Substitutions in a minibinder against a Methanospirillum tetratricopeptide repeat protein

The target was a tetratricopeptide repeat protein from Methanospirillum sp.

Target sequence: MLPAGIATASPGLEGPVVDAVSFYNQAVDAAENGSYEEALVLVDKSLQIKPDFYLAQITKAGLLSRKGDYDEAEVLLKKAEQNHKDNPYILAAMASLYIET

Starting minibinder sequence: SEKNKEIAREFLEKIIEVIKDQIKGPNDNLKEILEDIMDDMAKKLSEEREDDEDVEGEKKALRDFRDRMASALEKKSKDQLKDVIKRLEALL

A model of the two together, with the target as the first chain:
């Protein structure tokens, strides 16, 4: 059995929500409910655990764009593209950003 | 992978064509056209990999891209649309 409060890499395993996927899913849920500041906190926690989690990077870029922080969103997406070359979802996110600005 | 690069390039080229058509005049079906392009990309990507990644998260991202792109493109002037094309072509 796993002690409560110990961080794990597996989603929904023992203890509190402490893995990158769980924080990412919570961030998406918060964003869908219009809680954009909470979503940013949650997606940042996801990226602290797994810094190159491209879905979390895409979600953060979208949240930054909603705030009008387009330069910061672009820096994040370019970094994600370098770490995940030829990833079509990252390129789609970059296209969306360039269309919005 | 080379296949993912080709899928991404094809996606960008289709988006550029949508923008060129928007310059010619307003398109009542813009959101539907973008959705079709996104769905085609997602289908090709799912055929090229084993399905052990978070497909639902990817679908949510595509829906967000579709909505943002449609909203932004409808508001842009012809000169702004031409600038977007240049920026997207730099990604190719």
């Amino acid at each position: 059995m796993l002690p409560a409060g110990i961080a794990t890499a597996s989603p929904g395993l023992e203890g509190p929500v402490v893995d990158a996927v769980s924080f990412y899913n919570q961030a998406v849920d918060a964003a869908e409910n219009g809680s954009y500041e909470e979503a940013l906190v949650l997606v940042d926690k996801s990226l602290q655990i797994k810094p190159d989690f491209y879905l979390a990077q895409i979600t953060k870029a979208g949240l930054l764009s909603r705030k009008g922080d387009y330069d910061e969103a672009e820096v994040l997406l370019k970094k994600a593209e370098q770490n995940h070359k030829d990833n079509p979802y990252i390129l789609a996110a970059m296209a969306s950003l360039y269309i919005e600005t | 992978s080379e296949k993912n690069k080709e899928i991404a390039r094809e996606f960008l080229e289709k988006i550029i064509e949508v923008i060129k058509d928007q310059i010619k005049g307003p398109n009542d079906n813009l959101k539907e056209i973008l959705e079709d392009i996104m769905d085609d990309m997602a289908k090709k990507l799912s055929e090229e990999r084993e399905d052990d990644e978070d497909v639902e998260g990817e679908k949510k991202a595509l829906r967000d891209f579709r909505d943002r792109m449609a909203s932004a493109l409808e508001k842009k002037s012809k000169d702004q649309l031409k600038d977007v094309i240049k920026r997207l072509e730099a990604l190719l």

All structures and effects on binding described here were predicted computationally, and none was measured at the bench.

Trial 1 introduced G57F and R68H into helix 3 of the binder and was predicted to impair binding relative to the starting design, which served as the initial baseline. Binder R68 had formed a salt bridge with target E100 and a hydrogen bond to the backbone of target G62, although it lay near the positive charge of target R66. The shorter histidine only grazed target R66 and E100. Binder F57 added contacts with target Y24 and N25, but the cost could not be assigned to either substitution alone.

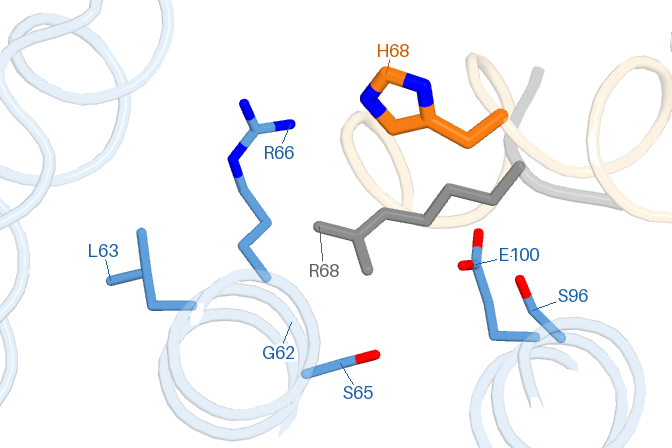
Binder R68H near target G62, R66 and E100, with the old side chain in gray, the new one in orange and target residues in blue. Dashes in these pictures mark polar contacts in a single prediction; some don't hold up in repeat predictions, and the text doesn't count them.

In trial 2, K76Y, in the binder loop after helix 3, was predicted to be deleterious. Like the lysine, the tyrosine lay against target I99 and hydrogen-bonded to its backbone, and it added a bond to the backbone of target E100. Nearby, binder A72 lost contact with target E100. The ring may have disturbed local packing, but the contacts offered no clear explanation.

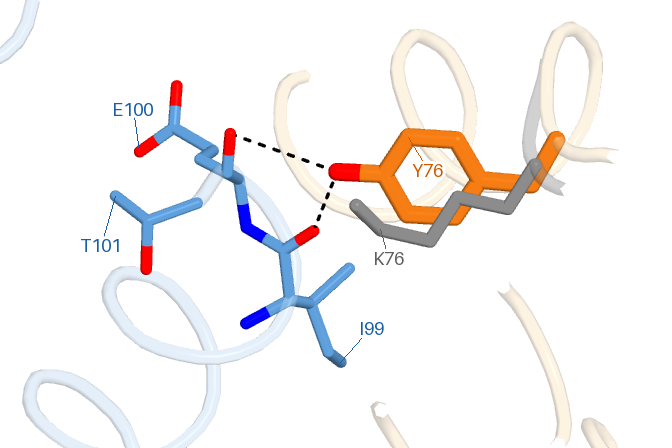
Binder K76Y beside target I99, E100 and T101.

Trial 3 placed L73K in binder helix 3 and was predicted to impair binding severely. The leucine had rested against target I99, within a hydrophobic group that included binder I19, M69 and V84. The variant could not be placed reliably on the target, so its contacts were unknown. A charge in this nonpolar cluster plausibly disrupted the interface or the packing of the binder's own helices.

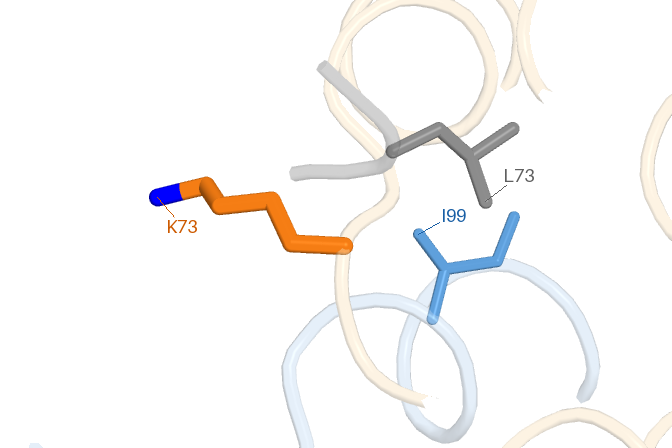
Binder L73K with target I99.

Trial 4, L88R in binder helix 4, was predicted to be strongly deleterious. The leucine had contacted target A95 and Y98, whereas the arginine retained only A95, and binder I19 separated from target I99. This hydrophobic stretch of the target apparently offered little to offset the cost of partly burying a charged group.

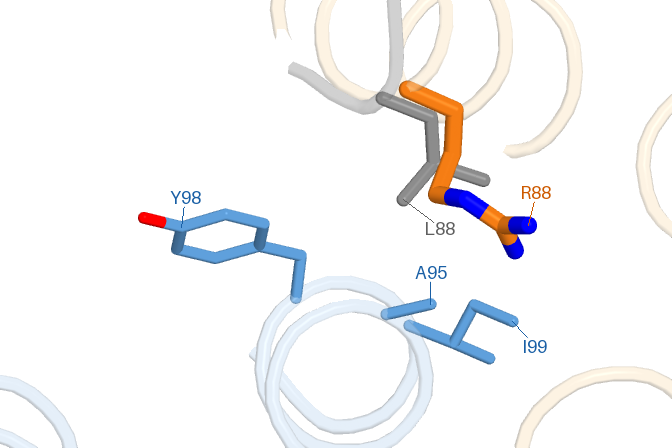
Binder L88R alongside target A95, Y98 and I99.

Trial 5 combined N4A in binder helix 1 with R at position 73 of helix 3 (L73R), and the pair was predicted to impair binding greatly. Binder N4 had touched target P88, and binder L73 target I99, but no dependable arrangement of the new complex emerged. Because L73K alone had behaved similarly, the charge at position 73 was the likelier cause, and the effect of N4A remained unresolved.

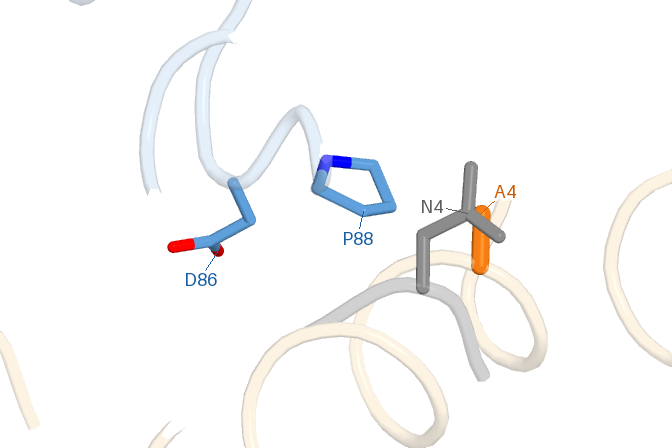
Binder N4A near target D86 and P88.

In trial 6, M69L in binder helix 3 was predicted to impair binding. The methionine had stretched across target A95, S96 and I99, while the leucine reached only I99. Neighboring binder R68 also lost its hydrogen bond and packing with target G62. Hydrophobicity alone therefore seemed insufficient here, and the longer, unbranched methionine probably followed the target helix more closely.

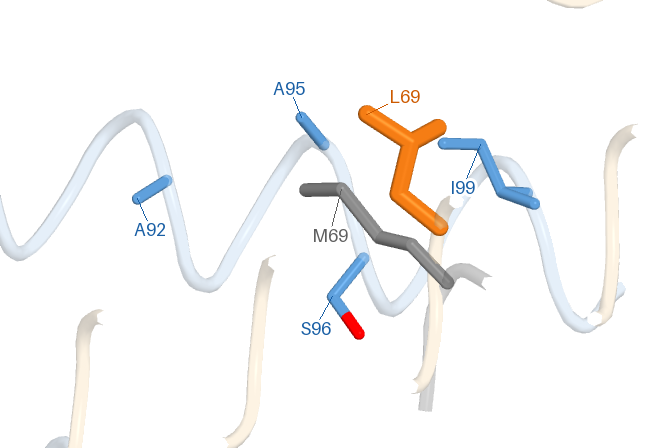
Binder M69L facing target A92, A95, S96 and I99.

Trial 7 paired I7W with L12I in binder helix 1 and was predicted to be deleterious. Binder I7 had brushed target P88, and the larger tryptophan found no consistent partner. At binder position 12, marginal contacts with target L91 and A95 gave way to firmer packing on the former, but binder I19 lost contact with target I99. A shift in the seating of helix 1 was one possible cause, and neither substitution was tested separately.

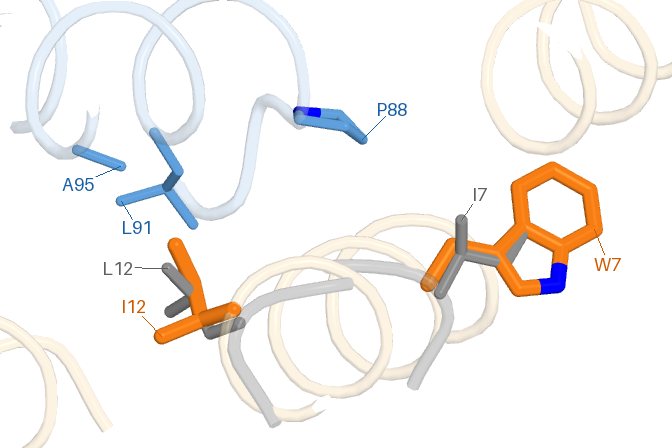
Binder L12I and I7W with target P88, L91 and A95.

The substitutions of trial 8, K60L and R68V in binder helix 3, were together predicted to be neutral, and the starting design remained the baseline. Binder K60 had lain against target V28, whereas the leucine only skimmed target V28 and E32. Binder V68 still touched target E100 but lacked the arginine's salt bridge and its hydrogen bond to target G62. Those interactions thus appeared dispensable, unless their loss was offset by K60L or by relief of repulsion from target R66.

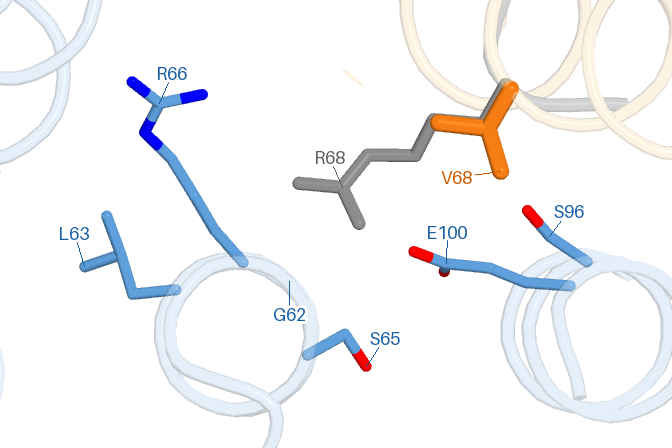
Binder R68V among target G62, S65, R66, S96 and E100.

Trial 9 made S46Q in binder helix 2 and E58Q in helix 3; the pair was predicted to improve binding and entered the baseline. Binder position 46 had no persistent contact with the target before or after. Binder Q58 kept the glutamate's hydrogen bond to target Y54 and its packing on target Y89, and added a hydrogen bond to that tyrosine and contact with target L55. A neutral amide can both donate and accept hydrogen bonds and is easier to bury than a carboxylate. This made E58Q the more plausible contributor, though it was not isolated.

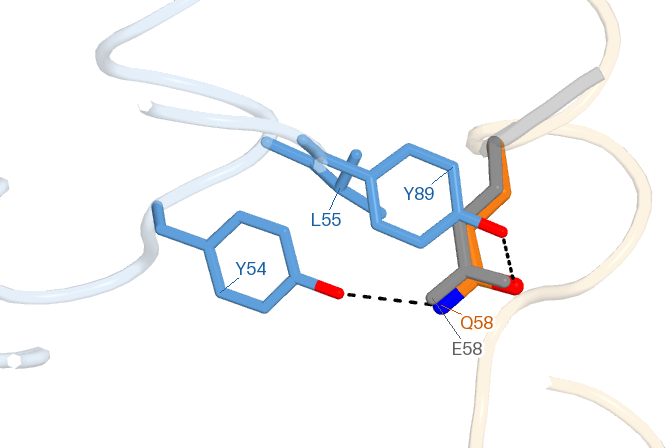
Binder E58Q next to target Y54, L55 and Y89.

In trial 10, K60Y in binder helix 3 was predicted to be beneficial and was carried forward. In the baseline, the lysine had contacted target V28 and formed a salt bridge with target D29. The tyrosine instead spread over target V28, A31 and E32, and binder R63 gained a salt bridge with target E32. The broad ring and the new ion pair apparently outweighed the loss of the lysine's bridge, of the hydrogen bond from binder Q58 to target Y89, and of the contacts of binder R68 with target G62.

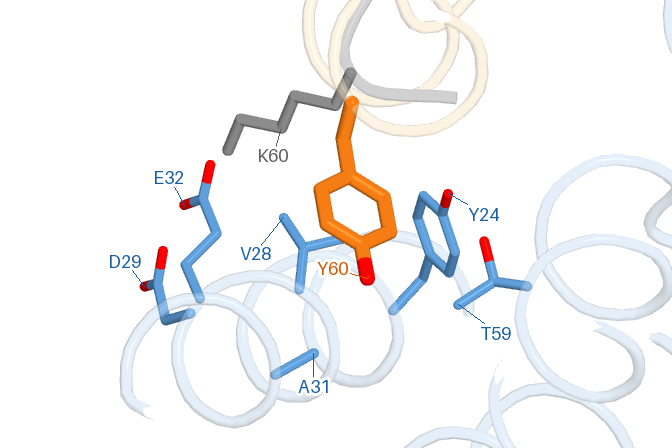
Binder K60Y with target V28, D29, A31 and E32.

Trial 11 added A42F in binder helix 2 and D54N in the following loop, a combination that was predicted to improve binding and became the baseline. Binder F42, like the alanine, made only glancing contact with target Y89. Binder D54 had been loosely associated with target V21, Y24, N25 and L55, while the asparagine hydrogen-bonded to N25 and settled against L55. Binder Q58 regained its hydrogen bond to target Y89, although binder M41 left target P88 and Y89. The contacts suggested that an amide again suited this region better than an acid, but a contribution from A42F could not be excluded.

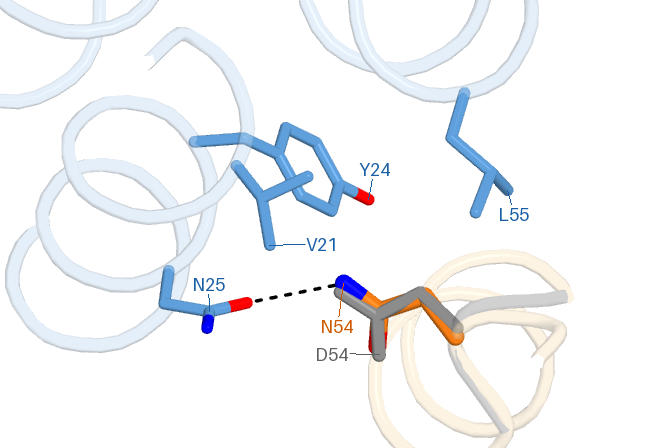
Binder D54N near target V21, Y24, N25 and L55.

Trial 12, R87K in binder helix 4, was predicted to be neutral and was not retained. The arginine had hydrogen-bonded to target T101 and to the backbone of target Y98, and the lysine simply lay against Y98. Those bonds, at the end of the target chain, may have been too exposed to water to contribute much.

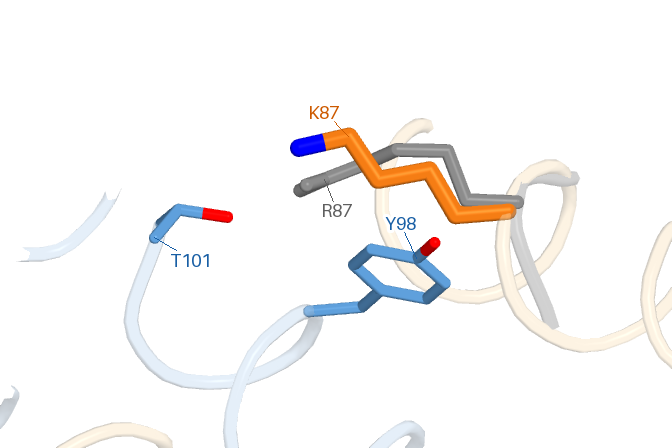
Binder R87K beside target Y98 and T101.

In trial 13, G57K and R68Y in binder helix 3 were predicted to be strongly deleterious. In this baseline, binder R68 had hydrogen-bonded to target S65 and S96 and paired with target E100, which the tyrosine scarcely reached. Binder K57 pressed against target Y24 and N25, where the glycine had made little contact. Some packing was gained elsewhere, but binder I19, Q58 and R63 lost interactions with target I99, Y54 and E32, respectively. Replacing the arginine had been tolerated in trial 8, so added bulk at binder position 57 or a ring at 68, both shared with trial 1, seemed the better explanation.

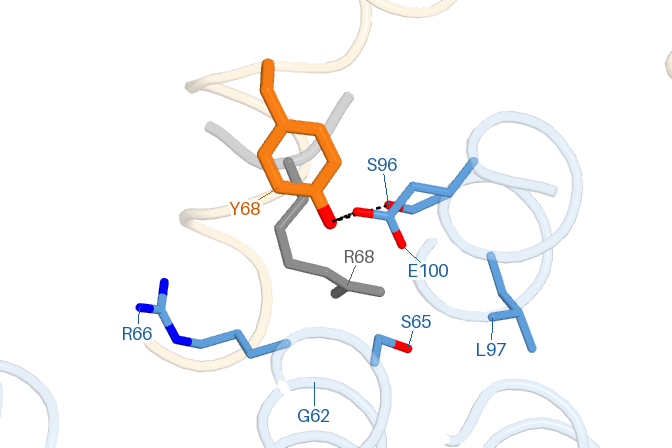
Binder R68Y among target S65, R66, S96 and E100.

Trial 14 introduced F65Y and M69E into binder helix 3 and was predicted to impair binding substantially. Binder F65 had covered target A92, A93 and S96; the tyrosine gave up A92 and hydrogen-bonded to the backbone of target G62. Binder E69 formed a hydrogen bond with target S96 but lost the methionine's contact with target A95, and the bridge from binder R63 to target E32 disappeared. The new bonds probably failed to repay the cost of burying polar groups against a largely nonpolar surface, although each substitution's share was unknown.

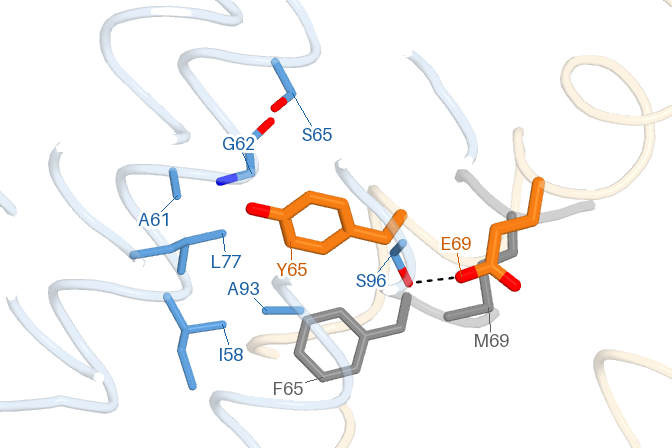
Binder F65Y and M69E with target I58, G62, A93 and S96.

Trial 15 combined L45A in binder helix 2 with Y60R in helix 3 and was predicted to leave binding about unchanged, so the baseline stood. The alanine kept the leucine's contact with target Y89 but not with target P88, which binder I7 and M41 now touched. Binder R60 stayed on target V28 and traded the ring's wider packing for salt bridges with target D29 and E32, while binder D64 lost its bridge to target R66. Ion pairing may have compensated for aromatic packing, or opposing effects of the substitutions may have cancelled.

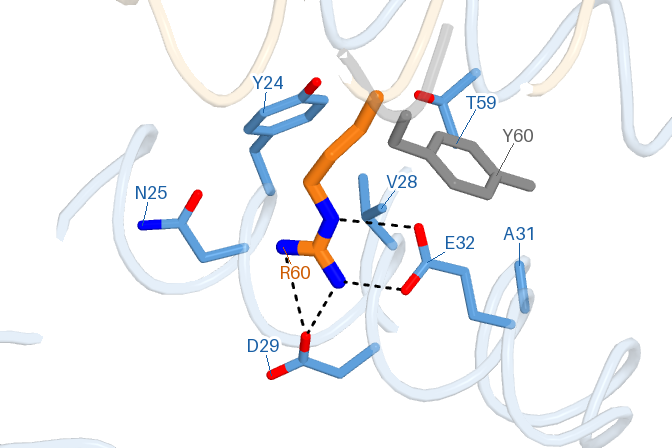
Binder Y60R facing target V28, D29, A31 and E32.

In trial 16, N4M in binder helix 1 and R87K in helix 4 were predicted to be neutral and were not adopted. The methionine contacted target P88 as the asparagine had, and the lysine again exchanged the arginine's hydrogen bonds for packing on target Y98. Taken with trial 12, this implied that N4M had little effect.

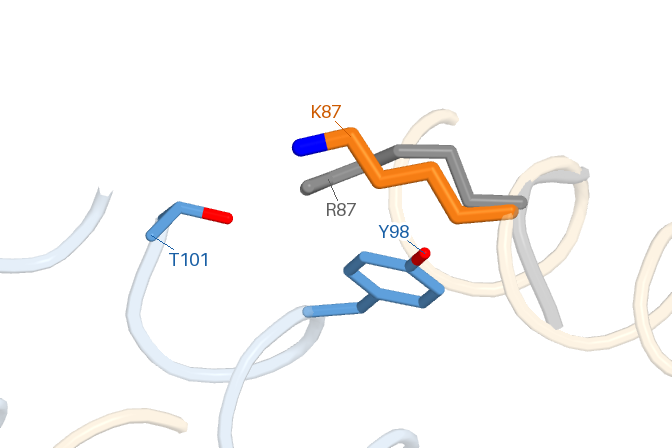
Binder R87K with target Y98 and T101.

The best design was that of trial 11, carrying A42F, S46Q, D54N, E58Q and K60Y. It was predicted to bind far better than the starting design, and its interface was modelled with confidence.

Final minibinder sequence: SEKNKEIAREFLEKIIEVIKDQIKGPNDNLKEILEDIMDDMFKKLQEEREDDENVEGQKYALRDFRDRMASALEKKSKDQLKDVIKRLEALL

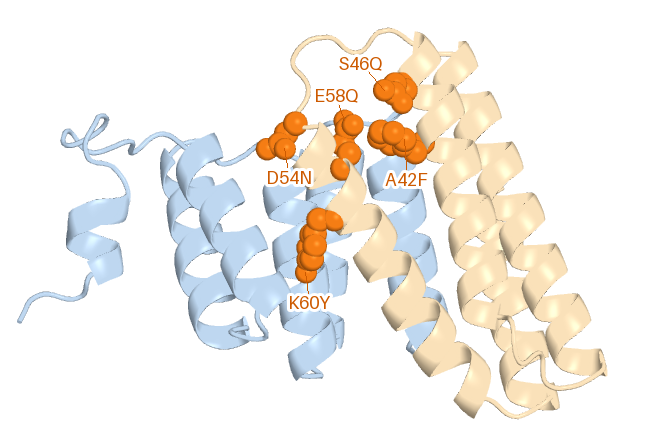
The whole final complex, with the target in pale blue, the binder in pale orange and side chains that differ from the start as orange spheres.

Overall, the predictions favored a binder that covered the target helix from P88 to I99 with nonpolar side chains. Binder F65, M69, L73 and L88 lay at the center of this surface, supported by F11, I19, L62 and V84, and methionine was preferred to leucine at position 69. Near target N25, Y54, L55 and Y89, the favored designs had amides in place of acids at binder positions 54 and 58, although each arrived with a second substitution. Tyrosine at binder position 60, lying across target V28, A31 and E32, was the only substitution predicted to improve binding on its own, and arginine was a possible alternative there. Binder positions 4 and 87 tolerated methionine and lysine, respectively.

The predictions most clearly disfavored positive charge at binder positions 73 and 88, along with the more polar combination of tyrosine at 65 and glutamate at 69. They also argued against tyrosine at binder position 76, and against a large side chain at 57 together with a ring at 68.